# Fitting an antibody Fv to a charged and greasy patch on a bacterial regulator

The site on this putative bacterial transcriptional regulator posed a mixed chemical problem. Leucine and methionine side chains lay among lysine, arginine and glutamate, so a binder had to cover nonpolar surface while accommodating charges of both signs.

Target sequence: MEAVREPAPVAKPARGSKKSRARSRSGIEPNNVRKLRQEAMMSKAELARRAGVSPLTIDRVEAGCPCRMDTKRKILEALGLKPSARAEVWPDIDAQS

Starting Fv: VH: EVQLVQSGAEVKKPGESLRISCKGSGYNNNNYYSEWVRQMPGKGLEWMGDIALYISRKNYSPSFQGHVTISADKSISTAYLQWSSLKASDTAMYYCARTSRTPGGVAEYWGQGTLVTVSS VL: DIVMTQTPLSLPVTPGEPASISCKSSQSLLDEFDGKDLLTWYLQKPGQSPQLLIYWATNRASGVPDRFSGSGSGTDFTLKISRVEAEDVGVYYCQNEHGRRRTFGQGTKLEIK

Predicted structure:
């Protein structure tokens, strides 16, 4: 396993009124999306296009915002990884299921 | 029809470099992983590693990490396996295979094999 | 890494009789993402490239005769041939997929005795 670093602490926006943005530390999903994207020399926009998601979605995921399993599957594939490798991107994914 | 055609048999001496190839046809290029499998004379199959052609992400078996280089040229649908300095123990049959996204990334398509013989 | 243990390593069979090959993994191969066991069976006939037989532990690949069946889940898997034919001779391999890696079993050489 490549050296996995905890993503940088999410710089929290001004406290928003939306439930999905007002979260405790337990609502953060540490991941290696930024690291793996950069290893592949991809911009956020390139990853978003390959995954079929918006660039905002990539920004949010890299900042540690939780996302649906469907989105995780799309990002994994766009990073050139099979679903079986998901824990290398989201280290806690199978512990929470 | 999906086809994988590998480069021809090679006879080399220890210390020489070598690159063998696996060219695919009959499929689109953005959904496949190319895999390399070694079979030493009289022995079983050994998974060496793979590459996601569309972004060139490669993965190696620990046994082959640092011993070979896997690469690809997606513009010609070709994967490569390369040694910088061959050893006699590299004498083997080398297969490429490609997964499809359905069913679940298994190696459905296989090349014919490339026999590499390394002897002094 | 996952260790795959295949038994027996040599399997002589009388034509027309059943055959059974075991494959055990050191860790569960159940992929909770898709609910499938990521265990694959291949056959390598003499002088040929490997060919896919069974994927997801139990699903026959296109063109594979009904006499081949796969079973098991988690860590214990079995390939069965209900009635061995001469064309079934070769080496049978199980293979896992776990993380970014794959591992073959040692192979089972099926022969007609």
């Amino acid at each position: 396993m490549e050296a996995v670093r905890e993503p940088a602490p999410v710089a929290k926006p001004a406290r928003g009124s939306k439930k999905s943005r007002a979260r405790s530390r337990s609502g953060i999903e540490p991941n290696n999306v930024r690291k793996l994207r950069q290893e592949a020399m991809m911009s956020k926009a390139e990853l978003a296009r390959r995954a079929g998601v918006s660039p905002l979605t990539i920004d949010r995921v890299e900042a540690g915002c939780p996302c649906r399993m469907d989105t995780k599957r799309k990002i994994l594939e766009a990073l050139g990884l099979k679903p079986s490798a998901r824990a290398e991107v989201w280290p806690d994914i199978d512990a929470q299921s | 029809e999906v086809q994988l055609v590998q480069s021809g048999a090679e006879v080399k001496k220890p210390g020489e470099s070598l690159r063998i190839s696996c060219k695919g046809s009959g499929y689109n290029n953005n959904n496949y992983y190319s895999e390399w499998v070694r079979q030493m004379p009289g022995k079983g199959l050994e998974w060496m590693g793979d590459i996601a052609l569309y972004i060139s992400r490669k993965n190696y078996s620990p046994s082959f990490q640092g011993h070979v280089t896997i690469s690809a040229d997606k513009s010609i649908s070709t994967a490569y396996l390369q040694w910088s300095s061959l050893k006699a123990s590299d004498t083997a049959m080398y297969y490429c295979a490609r997964t499809s996204r359905t069913p679940g990334g298994v190696a459905e398509y296989w090349g014919q094999g490339t026999l590499v013989t390394v002897s002094s | 890494d996952i260790v795959m243990t295949q038994t027996p390593l040599s399997l002589p069979v009388t034509p027309g009789e059943p055959a059974s090959i075991s494959c055990k993994s050191s860790q569960s191969l159940l992929d909770e993402f898709d609910g499938k066991d990521l265990l694959t069976w291949y056959l390598q006939k003499p002088g040929q490239s490997p060919q896919l037989l069974i994927y997801w532990a139990t699903n026959r690949a296109s063109g594979v005769p009904d006499r081949f069946s796969g079973s098991g889940s988690g860590t214990d898997f079995t390939l069965k041939i209900s009635r061995v034919e001469a064309e079934d001779v070769g080496v049978y391999y199980c293979q896992n997929e776990h993380g970014r890696r794959r591992t073959f079993g040692q192979g089972t050489k099926l022969e007609i005795k």

All structures and binding outcomes described here were computed, not measured. Numbering is sequential along each chain. Binder residues carry VH or VL, and the others belong to the target. Each step mutated the incumbent, the best design up to that point, and was compared with it.

## The VL loops and VH CDR1

Step 1 made VL p.Asp31Arg, replacing an aspartate that formed a salt bridge with Arg86. The substitution was predicted to reduce affinity sharply. No reliable pose emerged, plausibly because one positive charge now faced another.

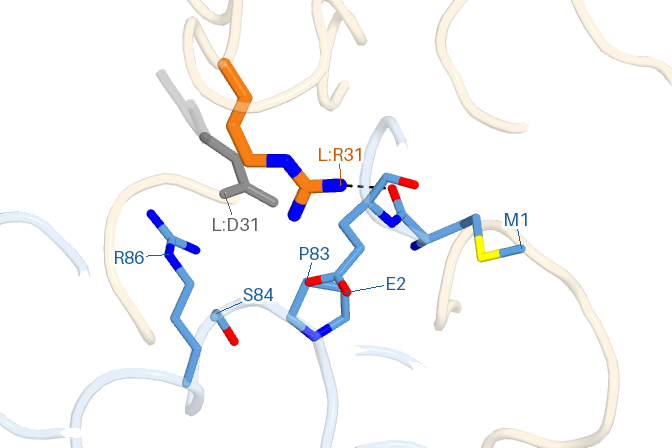
VL p.Asp31Arg near Pro83, Ser84 and Arg86, with the old side chain gray, the new one orange and target residues blue. Throughout, dashed lines are the polar contacts of just the one model drawn; the text follows the consensus of the predictions, so the two can differ.

Step 2 combined VH p.Tyr33Asn, VL p.Phe33Trp and VL p.Glu97Lys. The tyrosine had contacted Gly80, Lys82 and the Leu81 backbone; the phenylalanine, Met69, Arg73, Leu76, Pro83 and Arg86; and the glutamate, Ser84. The set greatly impaired predicted binding, and the complex could not be modelled with confidence. Lost packing, added bulk or reversed charge could each have been responsible.

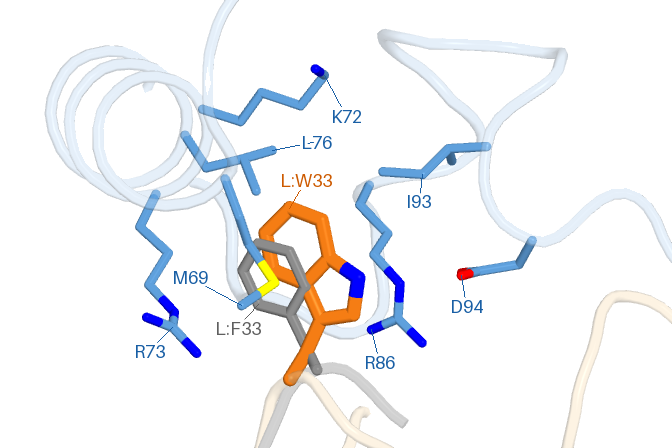
VL p.Phe33Trp among Met69, Arg73, Leu76 and Arg86.

Step 3 made VL p.His98Leu, at a CDR3 position with no lasting target contact. The modelled interaction gained strength, and the variant became the incumbent. The leucine made no lasting contact either, but the pose shifted: VH Tyr54 reached Arg50 and VH Arg57 paired with Glu88, while VH Tyr33 left Gly80. The effect was presumably indirect, perhaps through loop shape.

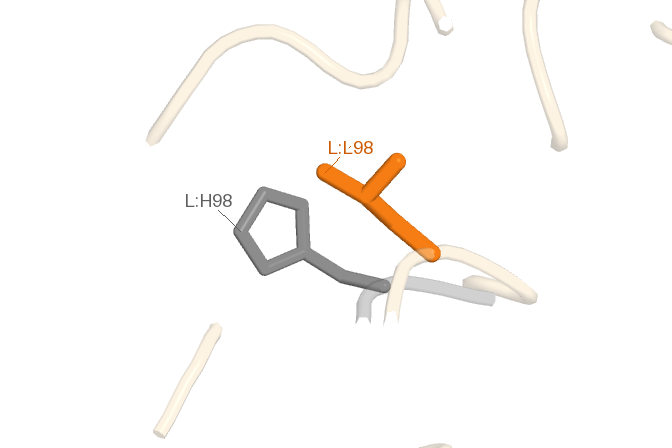
VL p.His98Leu, with the old binder laid onto the new pose and no target residue close enough to draw.

## VH CDR2 and its surroundings

Step 4 made VH p.Ile55Leu, where the isoleucine had rested against Leu36 and Leu81. This variant was predicted to bind far more loosely and had no dependable pose. Since the two residues are isomers, shape seemed to matter, possibly the branch at isoleucine's beta carbon.

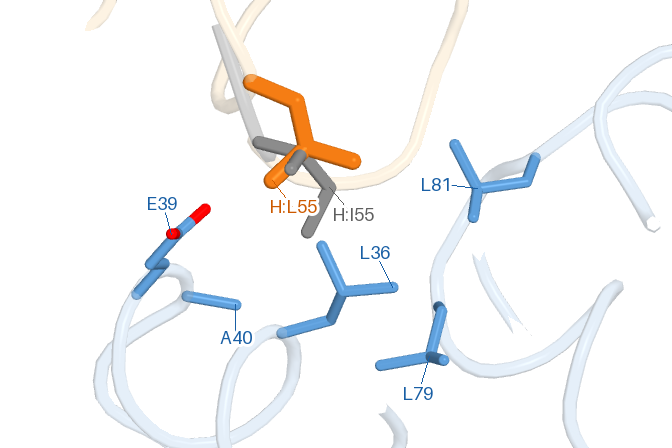
VH p.Ile55Leu beside Leu36, Ala40, Leu79 and Leu81.

Step 5 combined VH p.Tyr32Leu, p.Tyr33Arg and p.Arg57Leu. VH Tyr32 had contacted Gly80 and the Glu77 backbone, VH Tyr33 had covered Leu81 and Lys82, and VH Arg57 had paired with Glu88. The substitutions reduced predicted affinity. VH Leu32 met Ala78 and Gly80, VH Leu57 met Leu81, and VH Arg33 hydrogen-bonded to the Gly80 backbone while lying against Lys82. That pairing of like charges was one suspect, though no mutation was isolated.

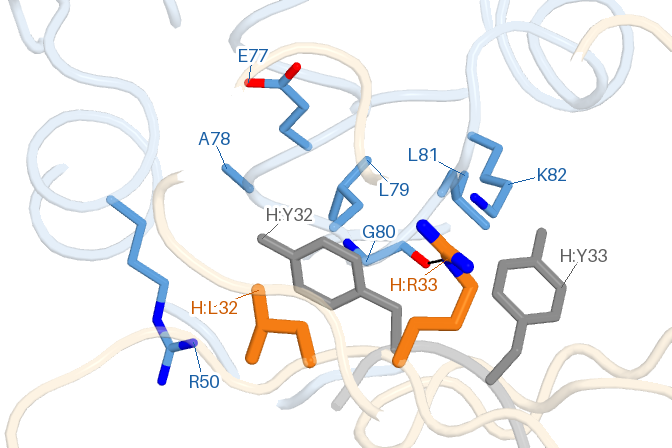
VH p.Tyr32Leu and p.Tyr33Arg along the stretch from Glu77 to Lys82.

Step 6 made VH p.Tyr54Leu, replacing a ring that lay against Arg50 and Gly80. It improved predicted binding and was carried forward. Leucine kept those contacts and added Met42 and Leu79, which VH Ile55 now also reached. An aliphatic side chain probably fitted this nonpolar patch better.

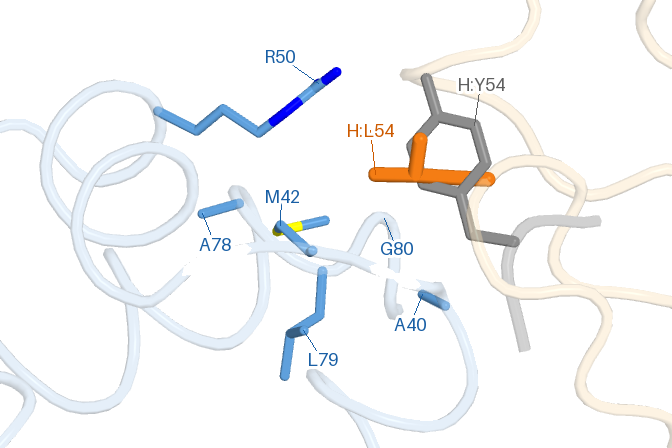
VH p.Tyr54Leu near Met42, Arg50, Leu79 and Gly80.

Step 7 made VH p.Ile55Val, shortening a residue that touched Ala40, Leu79 and Leu81. The modelled interaction kept about the same strength, so the incumbent stayed. Valine contacted Leu36 and Leu81, while VH Leu54 lost Arg50 and Gly80. Valine is also beta-branched, which may be why it was tolerated where leucine was not.

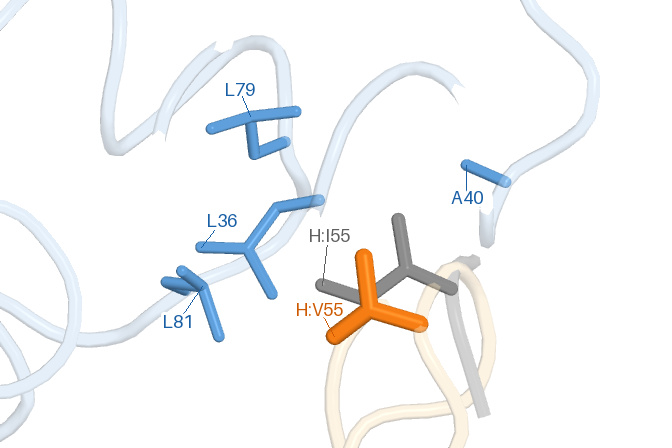
VH p.Ile55Val beside Leu36, Ala40, Leu79 and Leu81.

## The charged residues around the patch

Step 8 combined VH p.Tyr33Glu, VH p.Arg101Ser and VL p.Arg102Tyr. The tyrosine had covered Leu81 and Lys82, VH Arg101 had paired with Glu77, and VL Arg102 had sat near the like charge of Lys82. The variant was expected to bind more loosely. VH Glu33 kept both neighbors and hydrogen-bonded to the Lys82 backbone, VL Tyr102 engaged Lys82 and Ser84, and VH Ser101 lost Glu77. Losing the ring or the salt bridge may have outweighed the gains.

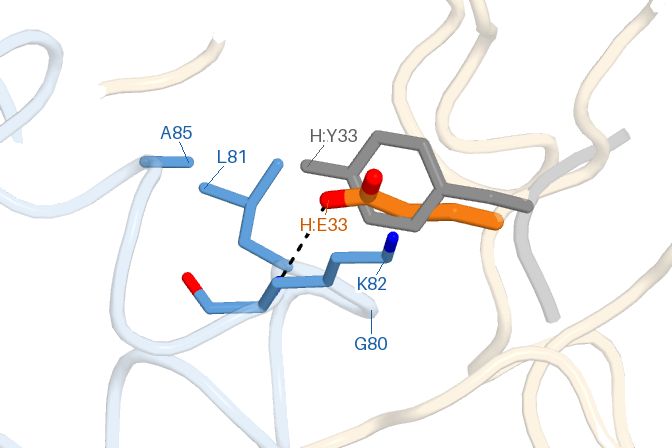
VH p.Tyr33Glu near Gly80, Leu81, Lys82 and Ala85.

Step 9 made VH p.Leu54Glu, where leucine had touched Met42, Arg50, Leu79 and Gly80. The substitution reduced predicted affinity severely. Glutamate formed a salt bridge with Arg50 but abandoned the nonpolar contacts, and the pose shifted, taking VH Ile55 off Ala40 and Leu81. An ion pair was apparently poor compensation for that packing.

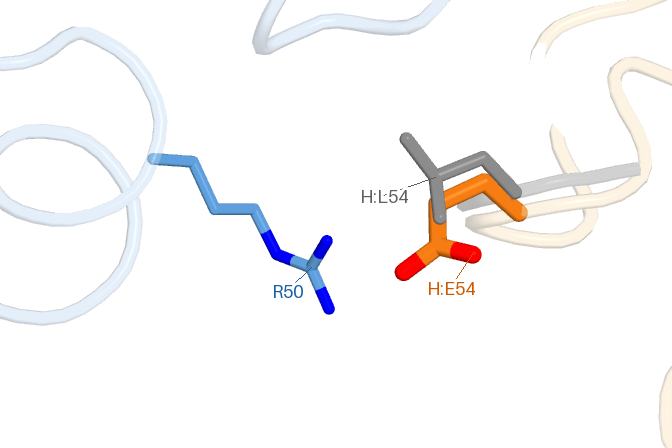
VH p.Leu54Glu and Arg50, with the old binder laid onto the new pose.

Step 10 made VL p.Asp31Glu, lengthening the acid paired with Arg86. It impaired predicted binding. The salt bridge survived, but some VH CDR2 contacts with Arg50, Leu79 and Leu36 disappeared. The extra methylene may have nudged the whole Fv, so matching the charge was not enough.

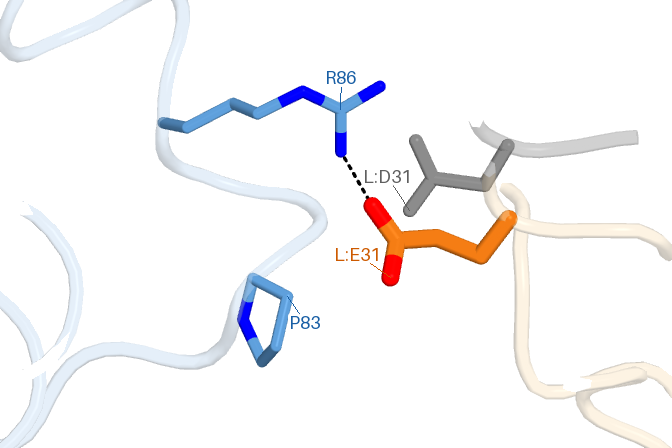
VL p.Asp31Glu near Pro83 and Arg86.

Step 11 combined VH p.Arg57Leu, VH p.Arg101Asn and VL p.Arg102Leu. VH Arg57 had touched Leu36 and paired with Glu39 and Glu88, close to Lys35; VH Arg101 had paired with Glu77; and VL Arg102 had neighbored Lys82. The modelled interaction gained strength, and all three mutations were kept. VH Leu57 lay against Leu81 and Glu88, VH Asn101 had no stable contact, and VL Leu102 only grazed Lys82. Relief of repulsion and new packing may have outweighed the lost salt bridges, but the credit could not be divided.

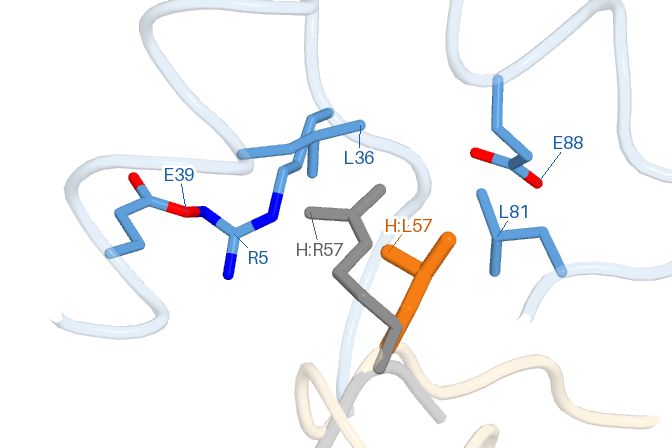
VH p.Arg57Leu near Leu36, Glu39, Leu81 and Glu88.

## The CDR3 loops and the Lys82–Arg86 stretch

Step 12 combined VH p.Ile55Val, VH p.Gly105Gln and VL p.Gly99Gln. The isoleucine had touched Leu36, Ala40, Leu79 and Leu81, while the glycines had brushed Lys82 and Ser84, respectively. The variant was predicted to bind more tightly and became the incumbent. VH Val55 kept the leucine contacts, VH Gln105 settled against Lys82, and VL Gln99 skimmed Ser84 and Asp94. Valine alone had been neutral on an earlier background, which pointed tentatively to the glutamines.

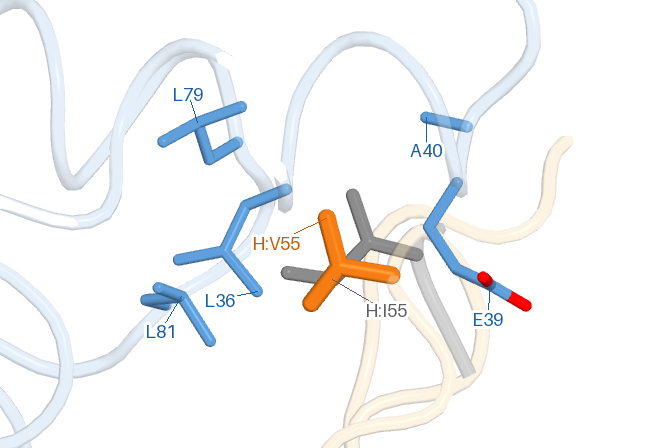
VH p.Ile55Val among Leu36, Glu39, Ala40, Leu79 and Leu81.

Step 13 made VL p.Glu97Leu, removing a salt bridge with Lys82 and a hydrogen bond to Ser84. The substitution reduced predicted affinity. Leucine made only glancing contact with Ser84, although VH Asp50 now paired with Lys82. This position probably needed a carboxylate to serve both polar partners.

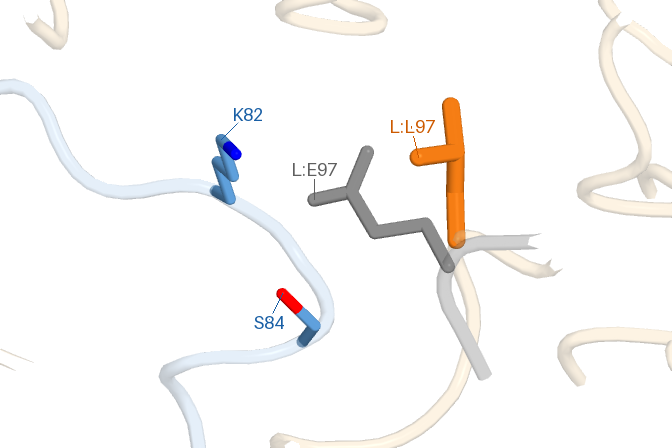
VL p.Glu97Leu beside Lys82 and Ser84.

Step 14 combined VH p.Ser34Ile, p.Leu53Met and p.Thr99Ser. Only the threonine had reached the target, lightly, at Lys82. The set hardly moved predicted binding and was not kept. VH Ser99 hydrogen-bonded to Lys82 and VH Asn101 engaged Glu77, but VL Asp34 lost its salt bridge with Arg73, so the changes may have cancelled.

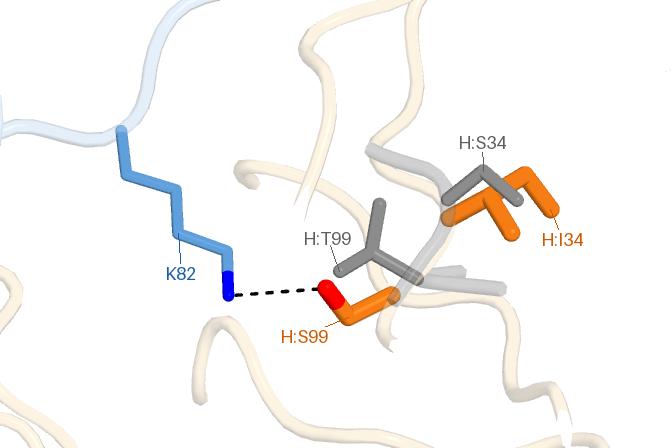
VH p.Thr99Ser and p.Ser34Ile, shown with Lys82.

Step 15 made VH p.Gly104Ile, where glycine had no regular target contact. The modelled interaction held its strength, and the incumbent stayed. Isoleucine also remained clear of the target, and new contacts from VH Thr99 and VH Asn101 brought no evident benefit.

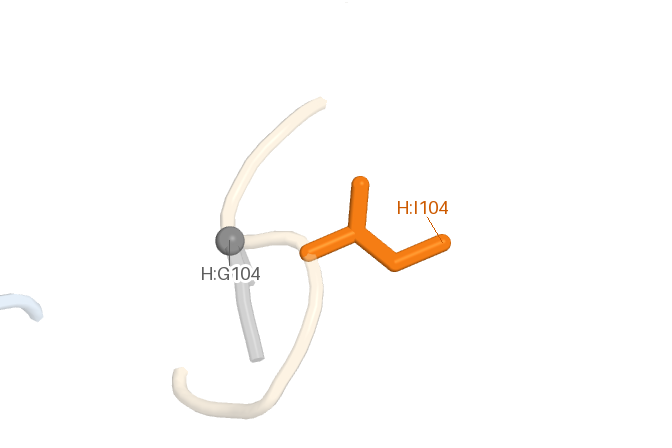
VH p.Gly104Ile, with no target residue close enough to draw.

## The CDR1 loops and nearby positions

Step 16 made VH p.Ser34Ile alone, at a serine with no persistent target contact. Predicted binding was much like the incumbent's, and the mutation was dropped. Isoleucine gained no contact, which likely explained the indifference.

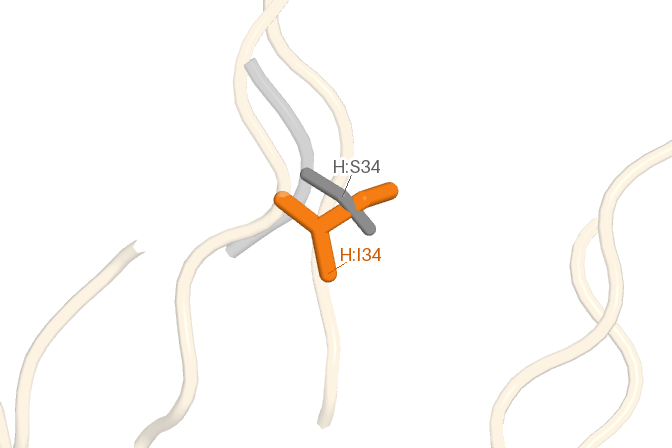
VH p.Ser34Ile, with no target residue near enough to show.

Step 17 combined VH p.Glu35Gly, VH p.Ala52Gly and VL p.Asp31Tyr. The acids had paired with Lys82 and Arg86, respectively, and the alanine had grazed Gly80 and Leu81. The substitutions were about neutral for predicted affinity and were not kept. Neither glycine held a contact, but VL Tyr31 lay against Pro83 and VH Asp50 paired with Lys82. These replacements may have offset the lost salt bridges.

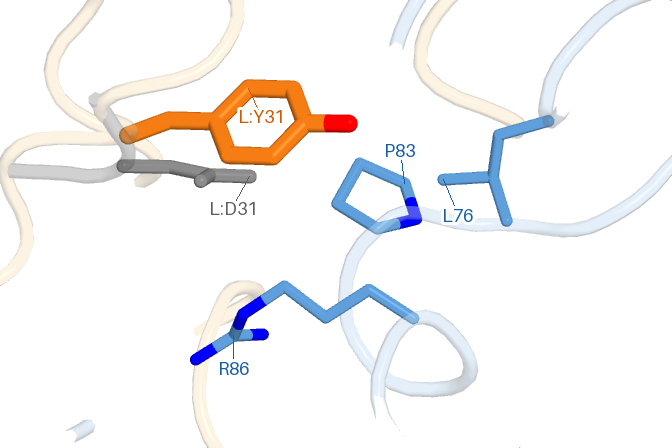
VL p.Asp31Tyr near Leu76, Pro83 and Arg86, with the old binder laid onto the new pose.

## What the site asked of a binder

The best design came from step 12 and was predicted, with a confident interface, to bind far better than the start. It carried VH p.Tyr54Leu, p.Ile55Val, p.Arg57Leu, p.Arg101Asn and p.Gly105Gln, with VL p.His98Leu, p.Gly99Gln and p.Arg102Leu.

Final Fv: VH: EVQLVQSGAEVKKPGESLRISCKGSGYNNNNYYSEWVRQMPGKGLEWMGDIALLVSLKNYSPSFQGHVTISADKSISTAYLQWSSLKASDTAMYYCARTSNTPGQVAEYWGQGTLVTVSS VL: DIVMTQTPLSLPVTPGEPASISCKSSQSLLDEFDGKDLLTWYLQKPGQSPQLLIYWATNRASGVPDRFSGSGSGTDFTLKISRVEAEDVGVYYCQNELQRRLTFGQGTKLEIK

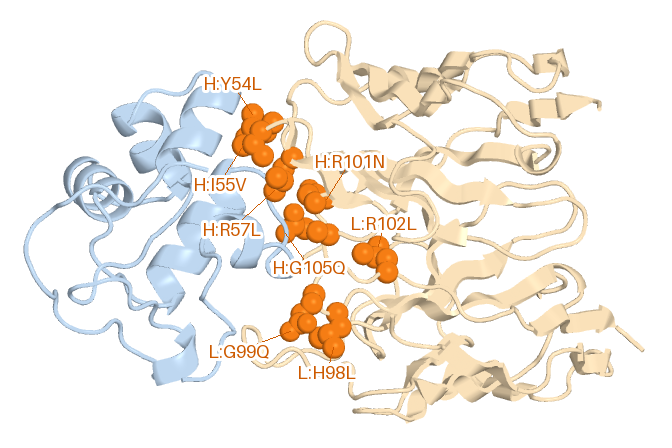
The final complex, with the target pale blue, the binder pale orange and side chains that differ from the start as orange spheres.

The predictions favored an aliphatic VH CDR2 over Leu36, Ala40, Leu79 and Leu81: leucine at VH 54, isoleucine or valine at VH 55 and, within a combination, leucine at VH 57. Leucine also helped at VL 98, away from the target.

Around Lys82 they favored an acid at VL 97, accompanied by VH Glu35, VH Tyr33 and VH Gln105. VL Phe33 covered Met69, Leu76 and Pro83, flanked by VL Asp34 at Arg73 and VL Asp31 at Arg86. Both aromatics were replaced only in combinations that fared worse, so keeping them was prudent but unproven.

The predictions argued against glutamate at VH 54, leucine at VH 55 or VL 97, and arginine or glutamate at VL 31, although tyrosine was tolerated there alongside other mutations. Overall, they favored close nonpolar fit and well-placed acids over simply adding salt bridges.